Target, a DUF45 domain-containing protein from Muribaculaceae (possibly just one domain of it): MSEAKLVEFPDLGTVRIAFRNNTSRISARWKDGIVSVSAPAGMDFNEILRTIERFTPRLMSLRKDVTYREGVMEFEGITFEIRRQSVCPGKVLGSIMMPRAFIEVGVSLDMDDIDVKRAISRIMCRIALKVADKVLLPGARKLAAELNRRPAEWGIMRGHSTLGRCSGSGVIHLSYVLVFMPQELRDYIVCHELAHLEEMSHSKRFHAICDKLCSGRAAELERKLKAYRWPIIKM

Starting minibinder, 79 residues: MKDEDSDTFRKFYDLEDFERFLEREFRELIRERLKENPDFDLEELRKMERDFREFIERYRRLFEDSNGNDDPYIFMVSV

Predicted structure:
């Protein structure tokens, strides 16, 4: 008797669904290259499928497994150093004194454990959010000035899937996660939003403006962005 | 990530509050070690105390290096 069903999803691909008597909750994780789902026996199958669809953004963010080790991660404008500590052995501590951030992982914690990785990532994200305006906005303003573009205002936003936004009134927001990107990709996002000052839709005209602002490199930079391996677990 | 579990995430802005928290954690850690290992001895306690003092001193230096515009924050996740 088969213990599981295989179902194809547009973004996730093959998903393995196992039915359990000892749980009331649906859970999902990547295992052996496919999504593995545990669901309560007797739960409506369409509800399981809808729940998996709701999980898809989170599961896609976890597809590129992150590895953390003691040492320094360098980004433009800030460094994150991972250390061990024995004072709070079951806790992950984060601190920031610009331009240095410290992540101190309790000695009892296994950095290969997904829950520990999530804790490290969460602290990295909270630090980045705290300092994103100082790390990102001076460079963005300078680039806009060099390109003779003048947004009405600049801000930071929390989105992970949307990396930048330009309102109809010319207010540009950059996601705090750009802290974790190399300067050329940060600049690409800025140029993309600056192009919206002239063309709000993603028309042929917009793409011509954006590519001109990127010195003809828009397609190259978009490929680099899509392939970028994030040092955080994006939610 | 367990966004709904606020008990797993904590922020310290005040060094004095963080130090009080660490002092409580240190005493609880010693209490737990005595339960787990009845042969817990003075040398092990001295090592734990040195580690604790060195840890706190690092954070004190961190806060002393603050210029007021970039006040340090301390974040914690319980795993």
């Amino acid at each position: 008797m088969s213990e599981a069903k295989l179902v194809e999803f547009p973004d996730l691909g093959t998903v393995r669904i196992a039915f359990r008597n000892n749980t009331s909750r649906i859970s999902a994780r990547w295992k052996d290259g496919i999504v593995s789902v545990s669901a309560p026996a007797g739960m409506d199958f369409n509800e399981i499928l809808r729940t998996i669809e709701r999980f898809t953004p989170r599961l896609m963010s976890l597809r590129k497994d992150v590895t953390y080790r003691e040492g320094v991660m360098e980004f433009e404008g800030i460094t994150f150093e991972i250390r061990r500590q024995s004072v709070c052995p079951g806790k992950v501590l984060g601190s920031i004194m610009m331009p240095r951030a410290f992540i101190e992982v309790g000695v009892s914690l296994d950095m290969d454990d997904i829950d520990v990785k999530r804790a490290i990532s969460r602290i990295m994200c909270r630090i980045a959010l705290k300092v994103a305006d100082k790390v990102l906005l001076p460079g963005a303003r300078k680039l806009a000035a060099e390109l003779n573009r003048r947004p009405a205002e600049w801000g930071i936003m929390r989105g992970h899937s949307t990396l930048g936004r330009c309102s109809g009134s010319g207010v540009i927001h950059l996601s705090y996660v750009l802290v974790f990107m190399p300067q050329e990709l940060r600049d690409y996002i800025v140029c993309h939003e600056l192009a919206h000052l002239e063309e709000m839709s993603h028309s042929k005209r917009f793409h011509a403006i954006c590519d001109k602002l990127c010195s003809g490199r828009a397609a190259e930079l978009e490929r680099k962005l899509k392939a970028y391996r994030w040092p955080i677990i994006k939610m | 990530m367990k966004d709904e579990d606020s008990d797993t995430f904590r922020k310290f802005y005040d060094l004095e509050d963080f130090e009080r928290f660490l002092e409580r954690e240190f005493r609880e850690l010693i209490r737990e070690r005595l339960k787990e290992n009845p042969d817990f001895d003075l040398e092990e306690l001295r090592k734990m105390e040195r580690d604790f003092r060195e840890f706190i001193e690092r954070y004190r230096r961190l806060f002393e290096d603050s210029n007021g515009n970039d006040d340090p924050y301390i974040f914690m996740v319980s795993v």

The site is a stretch of target strands with a helix alongside. The binder's second strand pairs with the target backbone, F75 hydrogen bonding to target G94 and V77 to target V92, and the terminal V79 continues the pattern with target G90. Their side chains meet the target helix, which offers nonpolar V116, A119, I123 and I127 among basic R122, R126 and K130. The binder's two helices cover target V87, C88, L93 and M97. All structures and binding outcomes here are computed predictions, not laboratory measurements. Each mutant is built on the best design so far, which I'll call the template.

E25D shortens a glutamate in the binder's first helix that rests against target C88. The change is expected to leave binding as is. D25 gives up that contact for a salt bridge with target K91, while binder L22 picks up C88 and a few other contacts shift. It looks like an even trade, and the starting design remains the template.

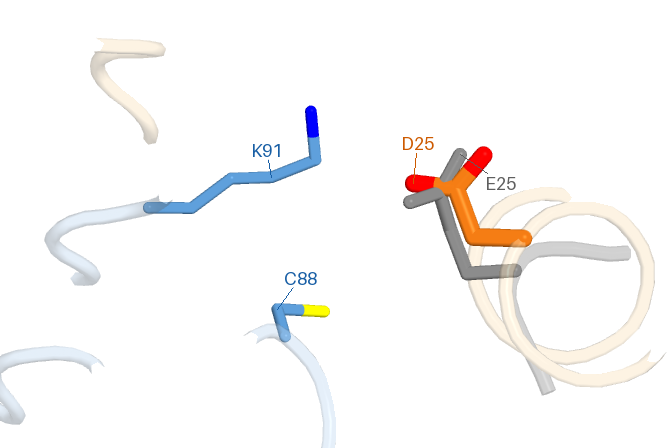
E25D beside target C88 and K91, with the old side chain in gray, the new one in orange and target residues in blue. These views use one predicted model apiece and draw its polar contacts as dashes; some don't hold up in repeat predictions, and the text doesn't count them.

S78T adds a methyl group to a serine in the binder's second strand that hydrogen bonds to target K91. With the template as the baseline, predicted affinity stays level. Threonine makes the same bond, so the extra methyl probably has little to contribute. S78 stays.

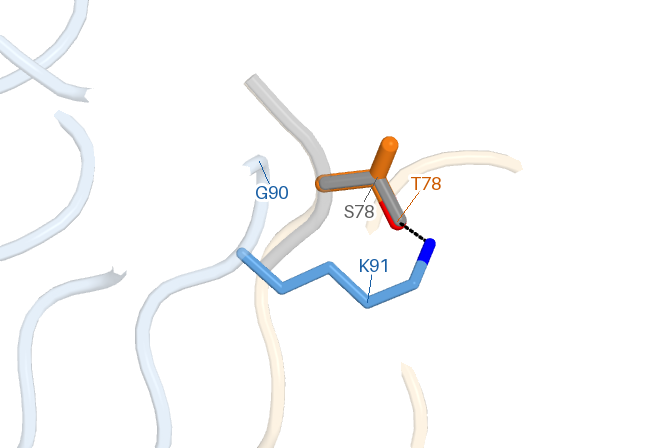
S78T with target G90 and K91.

I74V trims a residue in the same strand that only grazes target G94 and S95. Grafting it onto the template improves the modelled grip on the target. V74 is hardly more engaged, brushing target L93 and G94, but its neighbor F75 gains a contact with target K130. Valine keeps the beta branching that suits a strand, and its smaller size may let this segment settle better. I74V is carried forward.

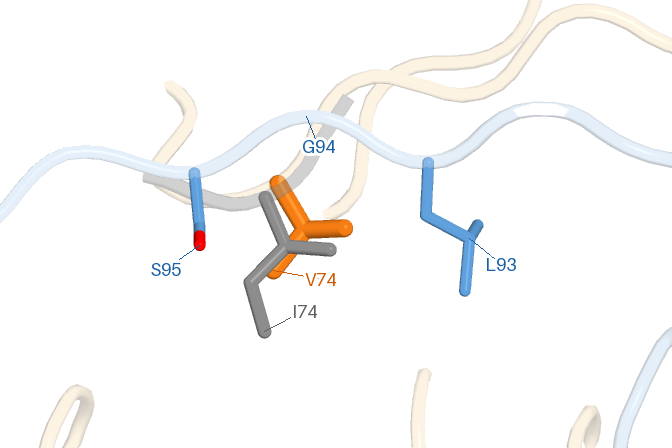
I74V alongside target L93, G94 and S95.

E25A removes the charge and most of the side chain that lies against target C88. Modelled in complex with the target, this mutant seems no different as a binder. Alanine only just reaches C88. Together with the aspartate result, that suggests the glutamate contributes little, and the template is unchanged.

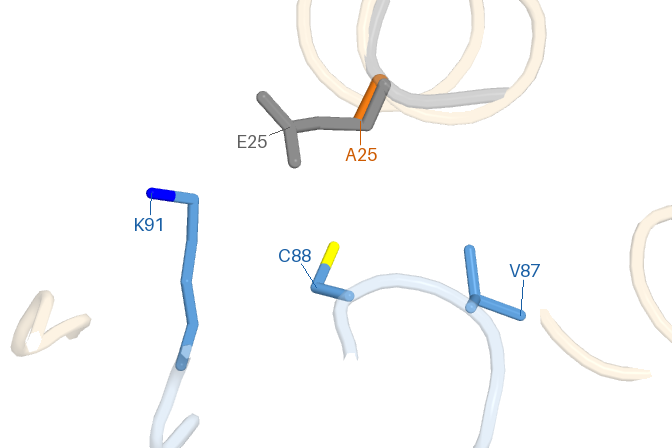
E25A near target V87, C88 and K91.

V79Q puts a polar amide at the binder's C-terminal position, where valine makes the backbone bond to target G90 and nestles against target L109, D115 and V116. Relative to the template, predicted binding deteriorates. Q79 loses all of those contacts and merely skims target K91. Binder S78 also loses its hydrogen bond to K91, and binder F75 its contact with target K130. The likely reading is that a compact nonpolar side chain pins down the end of the paired strand, a job for which flexible, polar glutamine is poorly suited. V79 stays.

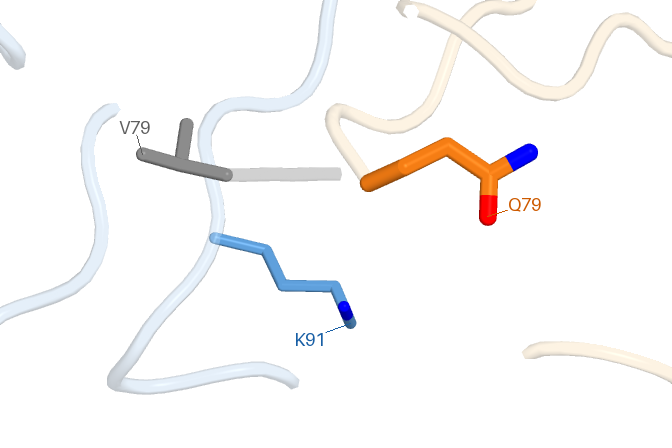
V79Q and target K91, with the old binder laid onto the new pose.

K11E reverses the charge of a lysine in the binder's first strand that has no consistent target contact. With this change in place, the binder is predicted to hold the target as before. E11 does form a salt bridge with target R126, but surface ion pairs compete with water and often yield little net gain, which may be the case here. The change is not kept.

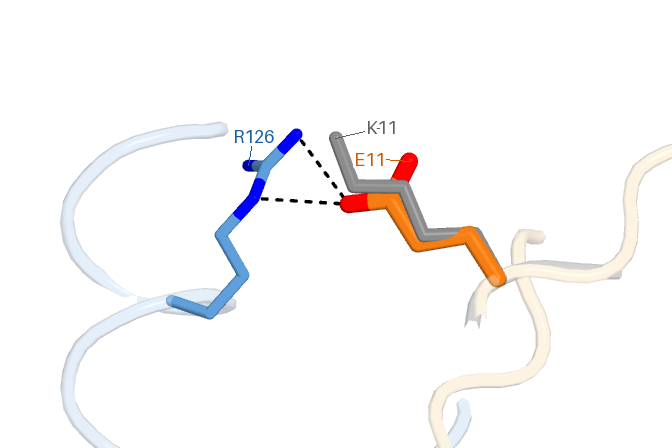
K11E and target R126, with the old binder superimposed on the new pose.

E4D shortens an acid in the binder's N-terminal loop that forms salt bridges with target R126 and R158. Binding is expected to stay about the same. D4 loses both bridges and retains only a glancing contact with R126, so those pairs were probably worth little. The template keeps E4.

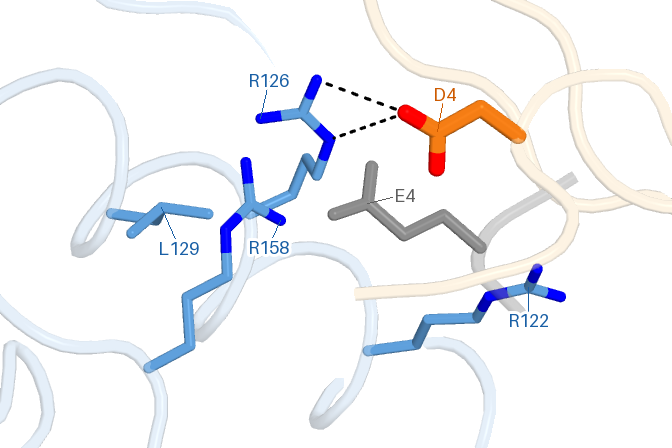
E4D with target R122, R126, L129 and R158.

Y73R replaces an aromatic residue in the binder's second strand that, in the current template, lightly brushes target G94, S95 and I96. Against that baseline, the change raises computed affinity. R73 sits near target K130, a pairing of like charges that would normally be unfavorable, so its own contacts don't explain the result. Elsewhere, binder D3 gains contact with target R126 and binder F75 with target I123, which may point to an indirect benefit. The template becomes I74V+Y73R.

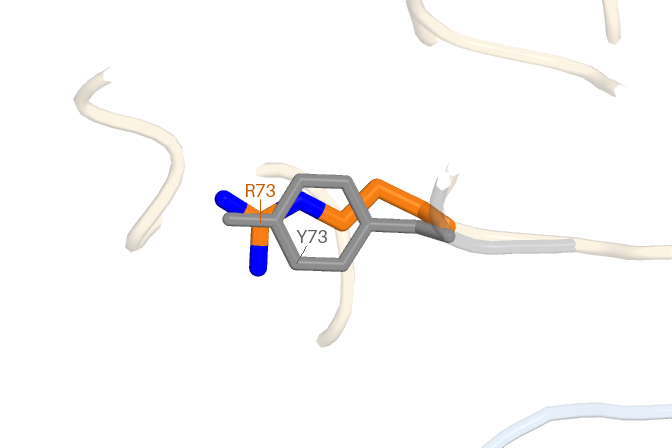
Y73R, with no target residue close enough to be drawn.

F55M exchanges a rigid ring for a flexible thioether chain in the binder's second helix, where phenylalanine leans on target Q85 and V87. Grafted onto the template, it tightens the predicted grip. M55 keeps both contacts and also reaches target L93, while binder D51 gains a hydrogen bond to target S86. Methionine is still hydrophobic, and it can plausibly follow the contours of this patch better than a flat ring. The template is now I74V+Y73R+F55M.

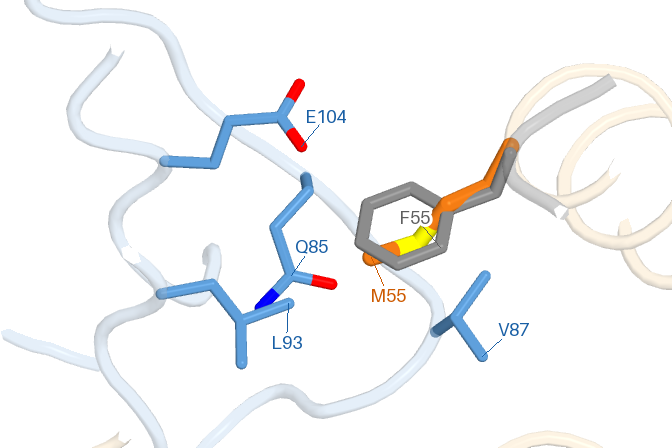
F55M among target Q85, V87, L93 and E104.

F75Y adds a hydroxyl to the binder strand residue that bonds to the backbone of target G94 and lays its ring against target R126, I127 and K130. In the modelled complex, the mutant appears to bind about equally well. Y75 keeps G94, R126 and I127 and exchanges K130 for target I123, while binder D71 loses its salt bridge to K130. The shared aromatic ring seems to be what matters, and F75 stays.

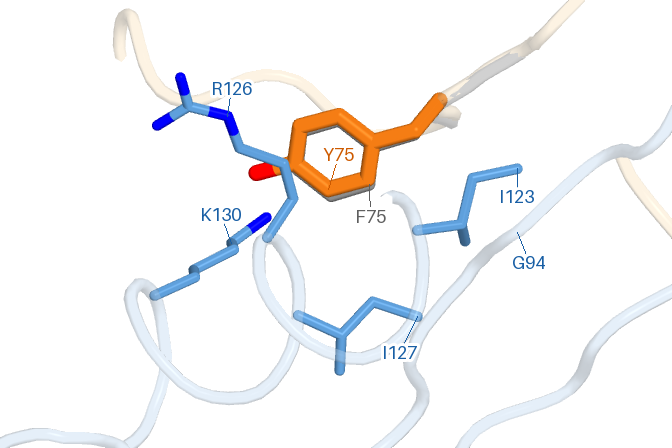
F75Y with target G94, I123, R126, I127 and K130.

K11L removes a positive charge on the binder that, in this template, lies close to target R126. Predicted binding persists unchanged. Leucine ends the like-charge encounter but finds no lasting contact of its own, suggesting that any repulsion was mild. The change is dropped.

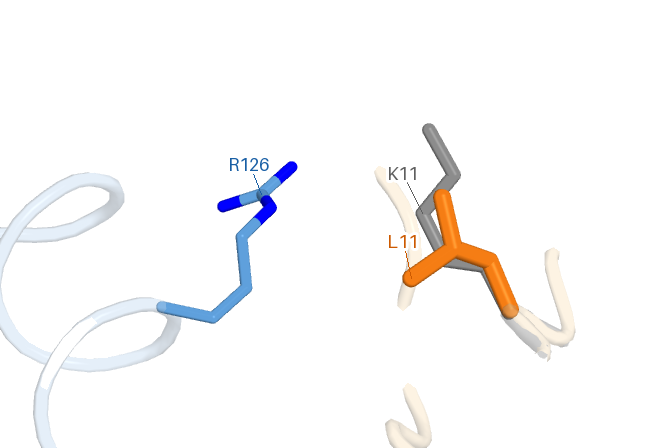
K11L near target R126.

K11E comes up again, now on the template carrying I74V+Y73R+F55M, where the lysine neighbors target R126. Once the change is made, the binder is computed to bind as before. E11 again forms the salt bridge to R126, while binder R73 comes near the like charge of target K130. With positive, neutral and negative side chains faring alike, position 11 looks peripheral, and K11 remains.

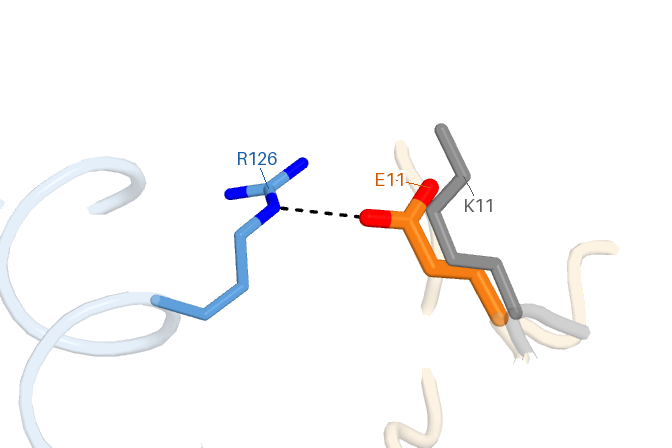
K11E beside target R126, with the old binder overlaid on the new pose.

D3E lengthens an acid in the binder's N-terminal loop that has a salt bridge to target R126. It is expected to make no real difference to binding. E3 holds no stable contact with the target, so this is another ion pair with R126 that appears dispensable. The template keeps D3.

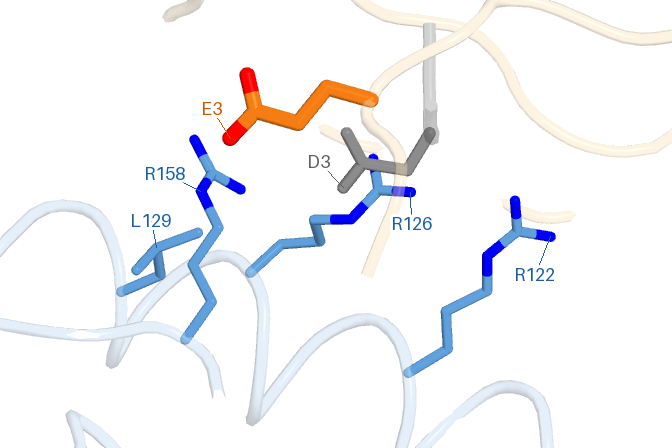
D3E with target R122, R126, L129 and R158.

V74S puts a small polar residue into the binder's second strand, where valine makes only faint contact with target L93 and G94. Compared with the template, it lowers predicted affinity sharply. S74 forms a backbone hydrogen bond with target I96 and touches target K130, but the binder's pose shifts. Some new contacts appear, such as binder F63 with target M97, while binder F21, L62 and D71 lose their respective target partners K91, S95 and K130. Valine may help hold the strand in shape, and serine, being less hydrophobic and less inclined to form strands, may let it rearrange. The change is rejected.

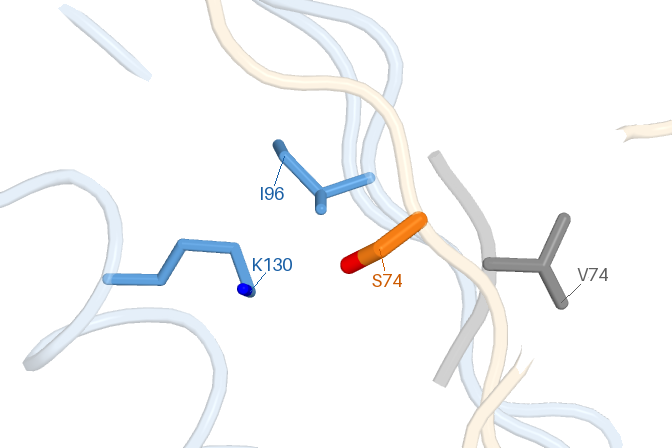
V74S with target I96 and K130, the old binder laid onto the new pose.

V74A cuts the same valine, with its light touch on target L93 and G94, down to a methyl group. Grafting it onto the template loosens the modelled grip, though less drastically than serine does. A74 skims target G94 and S95. Binder M1 and Y59 gain contacts with target C125 and S95 respectively, but binder F75 loses target K130. Since alanine is nonpolar too, polarity alone cannot account for both losses. Across the four residues seen here, the position seems to favor beta branching with modest bulk, so V74 stays.

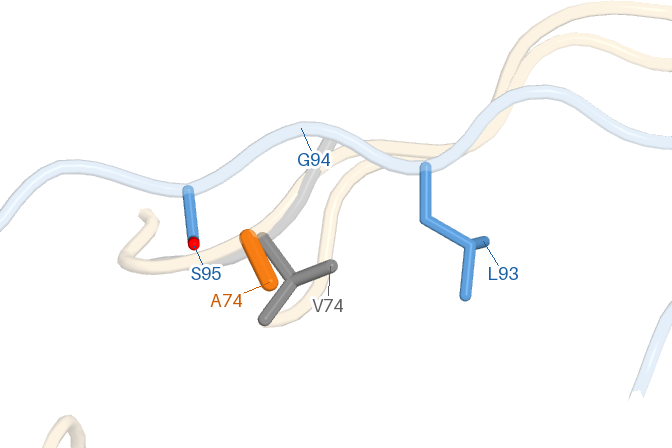
V74A alongside target L93, G94 and S95.

The best design overall is I74V+Y73R+F55M, which has a confidently modelled interface and is predicted to bind far better than the start: MKDEDSDTFRKFYDLEDFERFLEREFRELIRERLKENPDFDLEELRKMERDFREMIERYRRLFEDSNGNDDPRVFMVSV

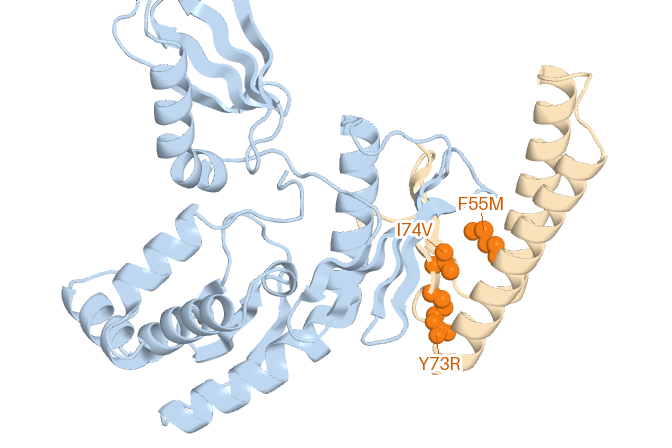
The whole final complex, with the target in pale blue, the binder in pale orange and the side chains that differ from the start as orange spheres.

What the predictions favor against this target is a binder strand that pairs with the backbone of target G90, V92 and G94 and presents hydrophobic side chains to the adjacent helix. On the binder, that means an aromatic ring at 75 and a compact nonpolar residue at 79, with V77 between them, although 77 was never varied. Valine does best at 74 despite hardly meeting the target, serine or threonine serves at 78, and arginine is preferred to tyrosine at 73 for reasons that remain unclear. On the helical side, flexible, hydrophobic methionine at binder 55 suits the patch formed by target Q85, V87 and L93.

The predictions argue against small unbranched residues at binder 74, especially serine, and against glutamine at 79. They also give little reason to chase single salt bridges from binder positions 3, 4, 11 or 25, since making or breaking these leaves computed binding about where it was.